Editing a nanobody against chloroplast 30S ribosomal protein 3

Our starting design was a nanobody of 125 residues, sitting across a strand and a helix of its target, the chloroplastic 30S ribosomal protein 3 of flowering plants. Every structure and binding effect I describe was computed, and none was measured in a laboratory.

The target sequence: MLVLKFIWMEKNIGIALDQLVPGHGSIPLSPYYFWPRKDAWEELRAKLEEKEWISQKQMIILLNQATDIINLWQQGGGSLSA

The starting nanobody: DVQLVESGGGLVQAGGSLRLSCAASGFTVSDSIMYWGRQAPGKGREWVSGIIWGGDNTAYASSVKGRFTISRDNAKNTLYLQMNNLKPEDTALYYCAKLEIVREGDVYYILGTYWGQGTQVTVSS

In silico complex, binder last:
Amino acid sequence: MLVLKFIWMEKNIGIALDQLVPGHGSIPLSPYYFWPRKDAWEELRAKLEEKEWISQKQMIILLNQATDIINLWQQGGGSLSA
Amino acid sequence: DVQLVESGGGLVQAGGSLRLSCAASGFTVSDSIMYWGRQAPGKGREWVSGIIWGGDNTAYASSVKGRFTISRDNAKNTLYLQMNNLKPEDTALYYCAKLEIVREGDVYYILGTYWGQGTQVTVSS
């Protein structure tokens, strides 16, 4: 199962791609990409296109999730409570 | 079971107002990352407004900022979208969504997205 993960920080949000293996944890498929330091959405899109085995449908789902969390981070601001 | 049920859509004249509701069950709205999206016929989905559980922070797409207000009522476990000064361009199926998030240390995983069925908003000129 392909999953996005993120680290919510004051000045940027880091987003990365993992493969989740039930019962065995996760396998990193990408480095972290950092918004707004760079265009993390475009970097993620390019990484997804490199992997020919990822369907267009899965890519759209993951990129939509990335858009959603980036929008929440950028437009909302604030912290996720610790 | 996670369920999201939208209501409050309808036909309204341009300049009018509507309030959408998203009744949630199977989880606590105040503990969740939630948002409203919309989809017009023949167009892709558009992210509209979101709210994060950790800081009471609200966020809006530029196209609706100043006209729409997202809120929640913890006692009713319900998410709202107050839509004012509606325009024909706001015509769409509006849906609420919940990101399924788990935390592991400082890292958050997005396991999926839950969606409601949507409620139709039609704005006549």

I number each chain sequentially, without an antibody scheme. The binder's CDR3 loop lay along the target's strand, with backbone hydrogen bonds from Y108 to target F6 and from I110 to target L4. Y108 also rested against target F6 and L80, and I110 against F6, Q65 and I69. Binder Y35, R45 and W47 gathered around D68 on the target's helix, while I52 and W53 in CDR2 met target L80. A script made each step's edits on the best design so far, which I call the working design.

Step one set Y to V at position 108 and I to Y at position 110 against the starting design, and the predicted advantage went heavily to the start. The variant could not be placed reliably on the target, so we have no new contacts to read. Both original residues flanked target F6, and shrinking one while enlarging the other may have spoiled that fit.

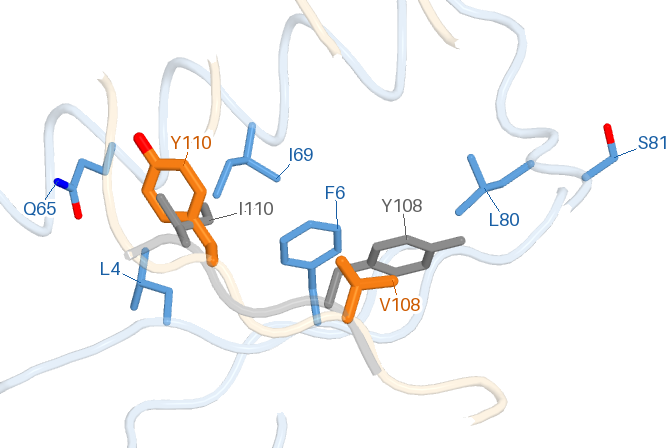
Y to V at position 108 and I to Y at position 110, with old side chains gray, new ones orange, and target residues including L4, F6 and L80 blue. The close-ups each come from a single predicted structure, whose polar contacts are dashed; some don't hold up in repeat predictions, and the text doesn't count them.

In step two, the binder was modified through R to E at position 103 and Y to I at position 108, and its predicted affinity fell sharply. Position 103 had no stable contact either way. I108 kept the backbone bond to target F6 but no longer lay against F6 or L80, and binder I101 lost F6 too. I infer that the backbone bond needs the packing around it.

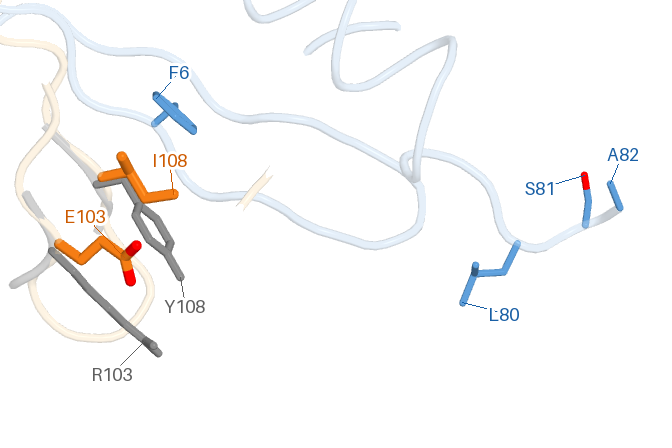
R to E at position 103 and Y to I at position 108, with target F6 and L80.

For step three, note Y to N at position 35 and I to L at position 110: they left predicted affinity about as it was, and we kept the start. N35 gave up the hydrogen bond to target D68 and only grazed the helix. L110 lost target I69 but held L4, F6 and Q65. Apparently the D68 bond was dispensable, and a similar aliphatic side chain could serve at 110.

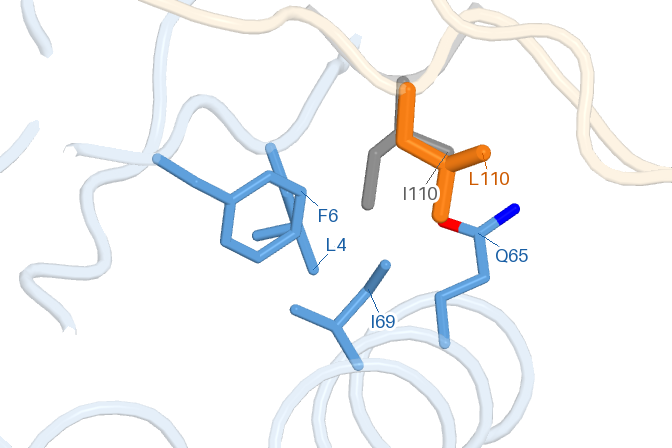
I to L at position 110, with target L4, F6, Q65 and I69.

Step four compared W to P at position 53 and Y to H at position 109 with the working design, and modelled binding favored the variant. H109 kept the tyrosine's contacts with target V3 and K5 and added a hydrogen bond to D18, a natural partner for histidine. P53 let go of target L80, which binder I33 picked up, while I101 slipped off target F6. Either edit could have brought the gain, and both were carried forward.

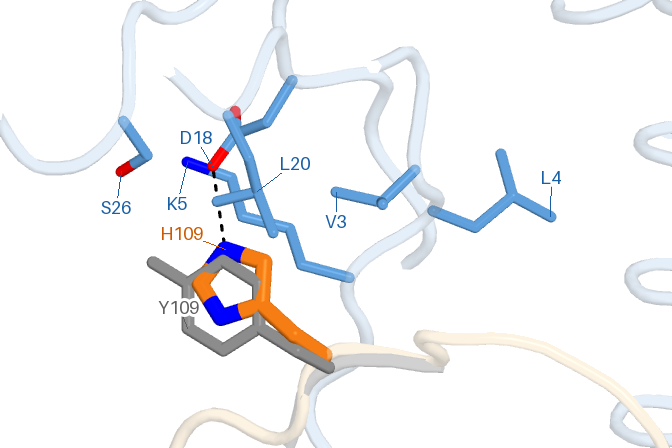
Y to H at position 109, with target V3, K5 and D18.

Step five changed the binder through R to I at position 103 and H to N at position 109, and expected affinity dropped steeply. No dependable bound structure emerged. The smaller asparagine may have failed to cover target V3 and K5 as the rings had, but I cannot separate that from the edit at 103.

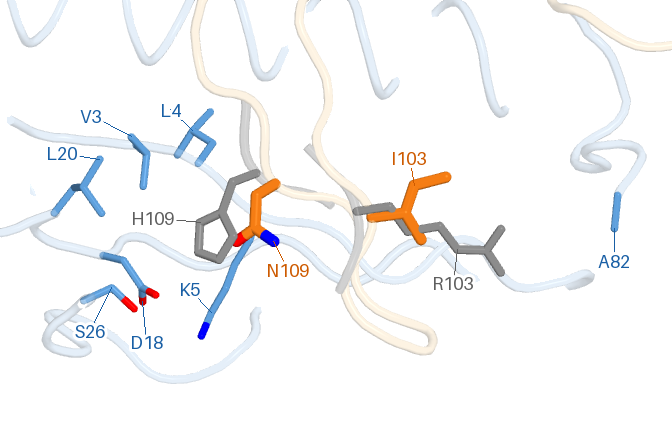
R to I at position 103 and H to N at position 109, with target V3, K5, D18 and A82.

As for step six, G to N at position 50 and Y to N at position 108 greatly weakened predicted affinity. Again the binder's placement was uncertain. A small polar residue at 108 would be a poor substitute for a ring against the hydrophobic target F6 and L80. Binder G50 had just brushed target L72, so adding a side chain there might also have caused crowding.

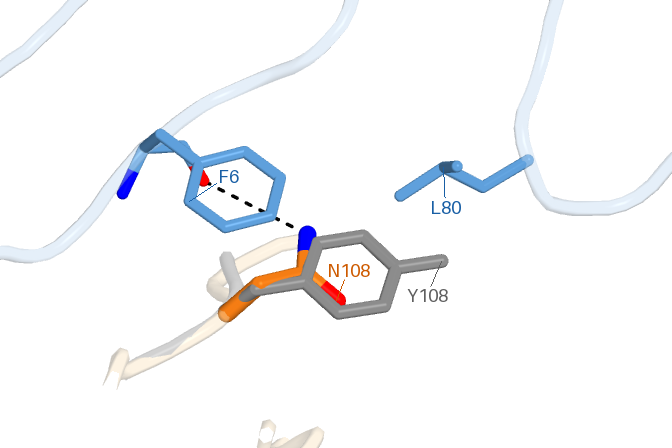
Y to N at position 108, with target F6 and L80.

Step seven put T to L at position 58 and H to I at position 109 against the working design, and the prediction was a tie, so neither was kept. Position 58 stayed at the fringe, near target Q75. I109 held target V3 but lost K5 and the bond to D18, and binder I52 lost target L72. That suggests the D18 bond was not essential.

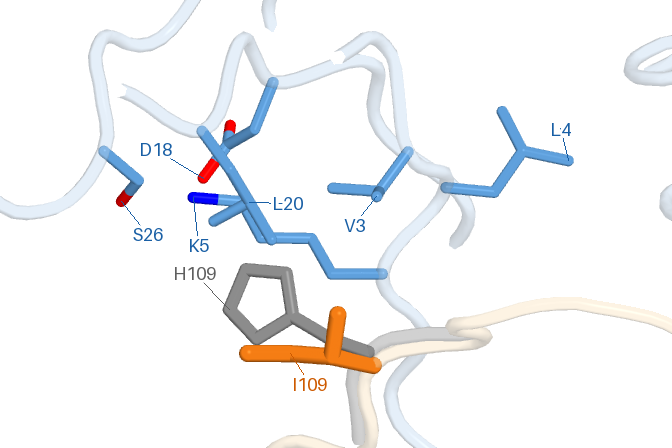
H to I at position 109, with target V3, K5 and D18.

In step eight, the edits were R to Y at position 103 and L to F at position 111, and computed affinity fell a long way. Y103 found no lasting partner. F111 settled against target M1, V3 and L20, which leucine had only skimmed, and packing grew at target L4 and F6. Meanwhile binder H109 lost its bond to D18, and V107 lost target I7. These contacts do not explain so large a fall.

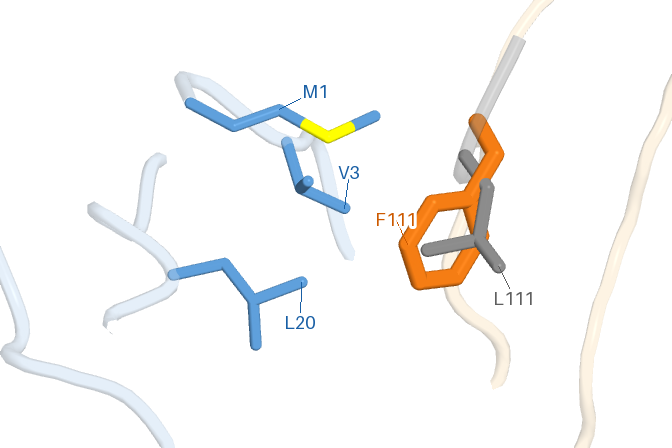
L to F at position 111, with target M1, V3 and L20.

For step nine, consider I to N at position 52 and R to Y at position 103: together they improved predicted affinity, and both entered the working design. Position 52 traded hydrophobic contact with target L72 and L80 for a hydrogen bond to the backbone of S79, in a loop where an amide can find partners. Along the helix, target D68 lost its hydrogen bond to binder Y35 and its salt bridge to R45, and bonded to W47 instead. Y103 still made no consistent contact, though I cannot rule out a contribution. Its presence here points to F111 as the likelier trouble in step eight.

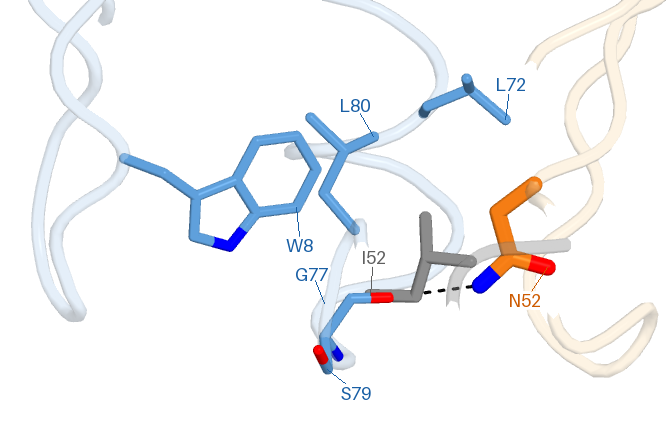
I to N at position 52, with target L72, S79 and L80.

Step ten weighed N to A at position 52 and H to Y at position 109 against that new working design, and the predicted advantage lay with the variant. A52 gave up the S79 bond and tucked its methyl group against target L72, while binder N57 moved a hydrogen bond from the backbone of target L72 to that of G77. H109 had by then been touching only target K5, and tyrosine covered both V3 and K5. Better packing at either site could account for the gain, and we kept both edits.

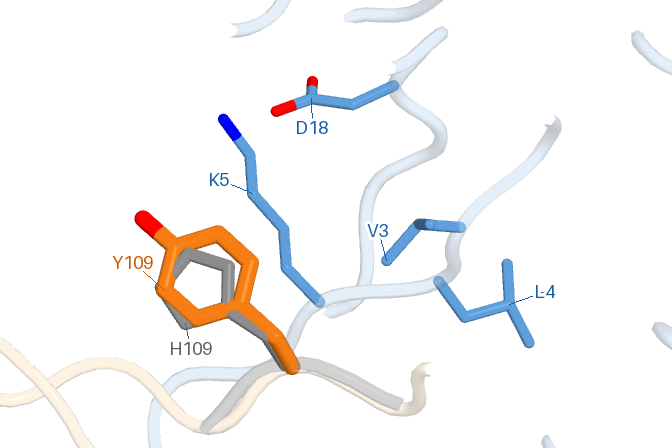
H to Y at position 109, with target V3, K5 and D18.

Step eleven altered the binder through A to L at position 52 and P to Q at position 53, and modelled affinity declined sharply. L52 reached target W8 and L80 as well as L72, but Q53 lost the proline's contacts with S81 and A82. Binder N57 lost its bond to target G77, and the contacts around D68 rearranged. Perhaps the added bulk, or the loss of proline's rigidity, disturbed how CDR2 met the target's tail.

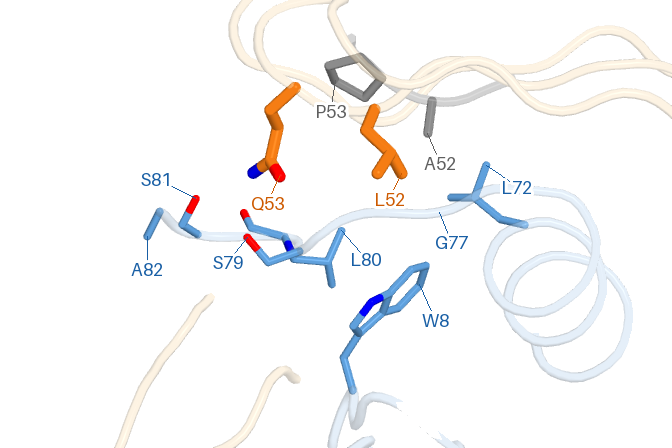
A to L at position 52 and P to Q at position 53, with target W8, L72, L80, S81 and A82.

Turning to step twelve, Y to F at position 108 and T to L at position 113 weakened expected affinity severely. F108 kept the backbone bond and its contacts with target F6 and W8, but lost L80. L113 could lean on target Q65, yet had no hydroxyl to make the threonine's hydrogen bond. Either loss might have mattered, so phenylalanine alone cannot take the blame.

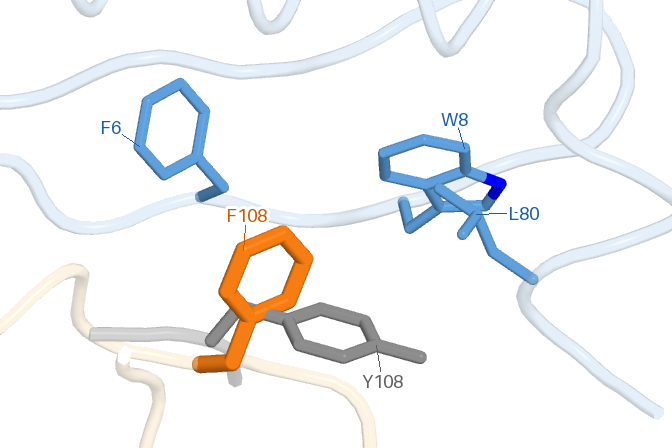
Y to F at position 108, with target F6, W8 and L80.

Step thirteen matched Y to V at position 108 and I to G at position 110 against the working design, which came out far ahead in predicted binding. The variant had no trustworthy placement. Both edits stripped side-chain bulk from around target F6, and glycine may also have loosened the backbone that paired with target L4.

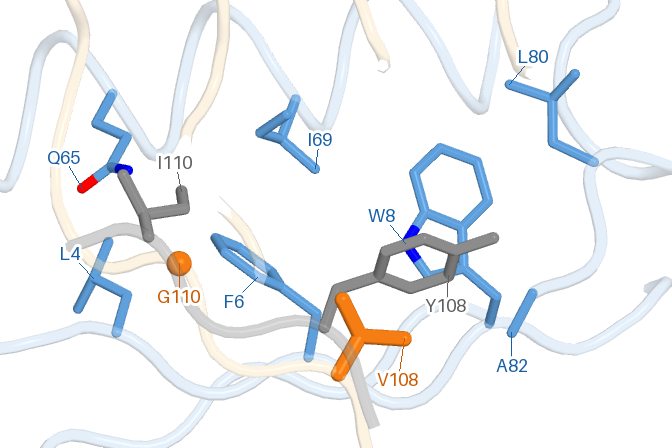
Y to V at position 108 and I to G at position 110, with target L4, F6, W8 and Q65.

In step fourteen, the binder took on N to L at position 57 and Y to Q at position 108, and its computed affinity fell heavily. L57 lay against target L72, Q75 and G76, but could not make the asparagine's hydrogen bonds to the backbone of G77 and S79. Q108 held target F6 and lost W8 and L80. Binder A59 and Y60 also released target Q75. The new packing apparently did not repay those losses.

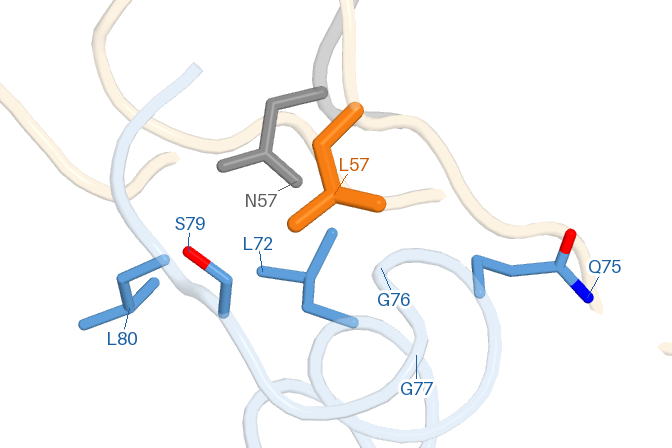
N to L at position 57, with target L72, Q75, G76, G77 and S79.

As for step fifteen, D to I at position 106 and I to F at position 110 greatly reduced predicted affinity. The bound arrangement was too uncertain to read. D106 had scarcely met target I7, whereas I110 sat against F6 and Q65, so I suspect the ring was too bulky there. Removing a charge from the loop could have contributed as well.

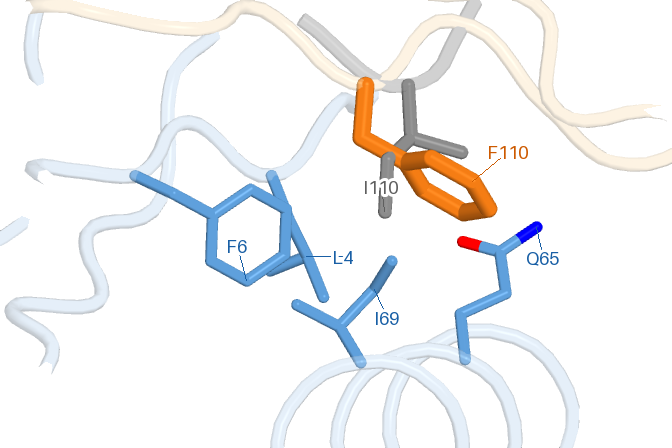
I to F at position 110, with target L4, F6, Q65 and I69.

Step sixteen set Y to V at position 108 and I to Y at position 110 against the working design, and predicted binding strongly favored the working design. As in step one, no reliable complex emerged. The edits accepted in between had apparently not made the region around target F6 any more forgiving of this pair.

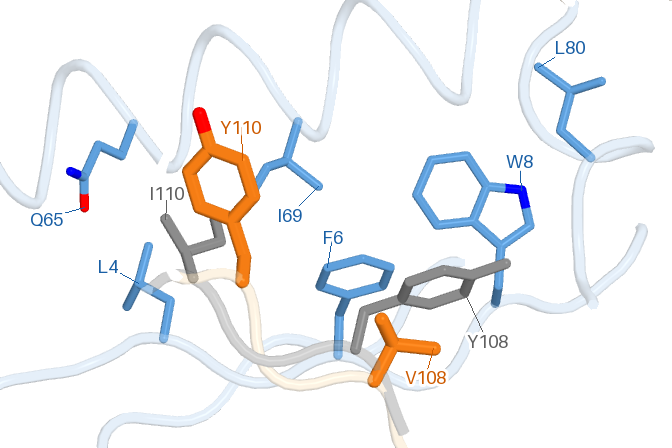
Y to V at position 108 and I to Y at position 110, with target L4, F6, W8, Q65 and L80.

The best design overall was therefore the one from step ten, predicted to bind far better than the start, with a confidently modelled interface. It carried I to A at position 52, W to P at position 53 and R to Y at position 103, while position 109 had returned to tyrosine.

The final nanobody: DVQLVESGGGLVQAGGSLRLSCAASGFTVSDSIMYWGRQAPGKGREWVSGIAPGGDNTAYASSVKGRFTISRDNAKNTLYLQMNNLKPEDTALYYCAKLEIVYEGDVYYILGTYWGQGTQVTVSS

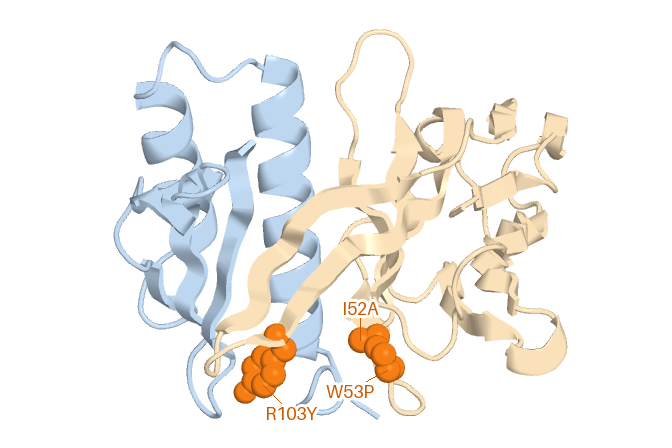
The whole final complex, with the target pale blue, the binder pale orange, and side chains that differ from the start as orange spheres.

So what did this target want from a binder? The predictions favored a CDR3 paired backbone to backbone with target L4 and F6, with close packing around that pairing. At binder position 108 they favored tyrosine, against target F6, W8 and L80. Every replacement fared far worse, although each came with a second edit. At 110 they favored a medium aliphatic side chain, isoleucine or leucine. Position 109, over target V3 and K5, was more tolerant, accepting tyrosine, histidine or isoleucine.

In CDR2, the predictions favored a small residue at 52 against target L72, proline at 53 beside the target's tail, and asparagine at 57 to bond with the loop backbone. The best design also held the target's helix through binder W47 at D68 and the polar T113 at Q65. The choices to avoid, all judged from paired edits, were losing the tyrosine at 108, an aromatic ring or glycine at 110, asparagine at 109, phenylalanine at 111, larger residues at 52 and 53 together, and leucine in place of the hydrogen-bonding side chains at 57 and 113. Extra hydrophobic contact was no guarantee of better predicted binding.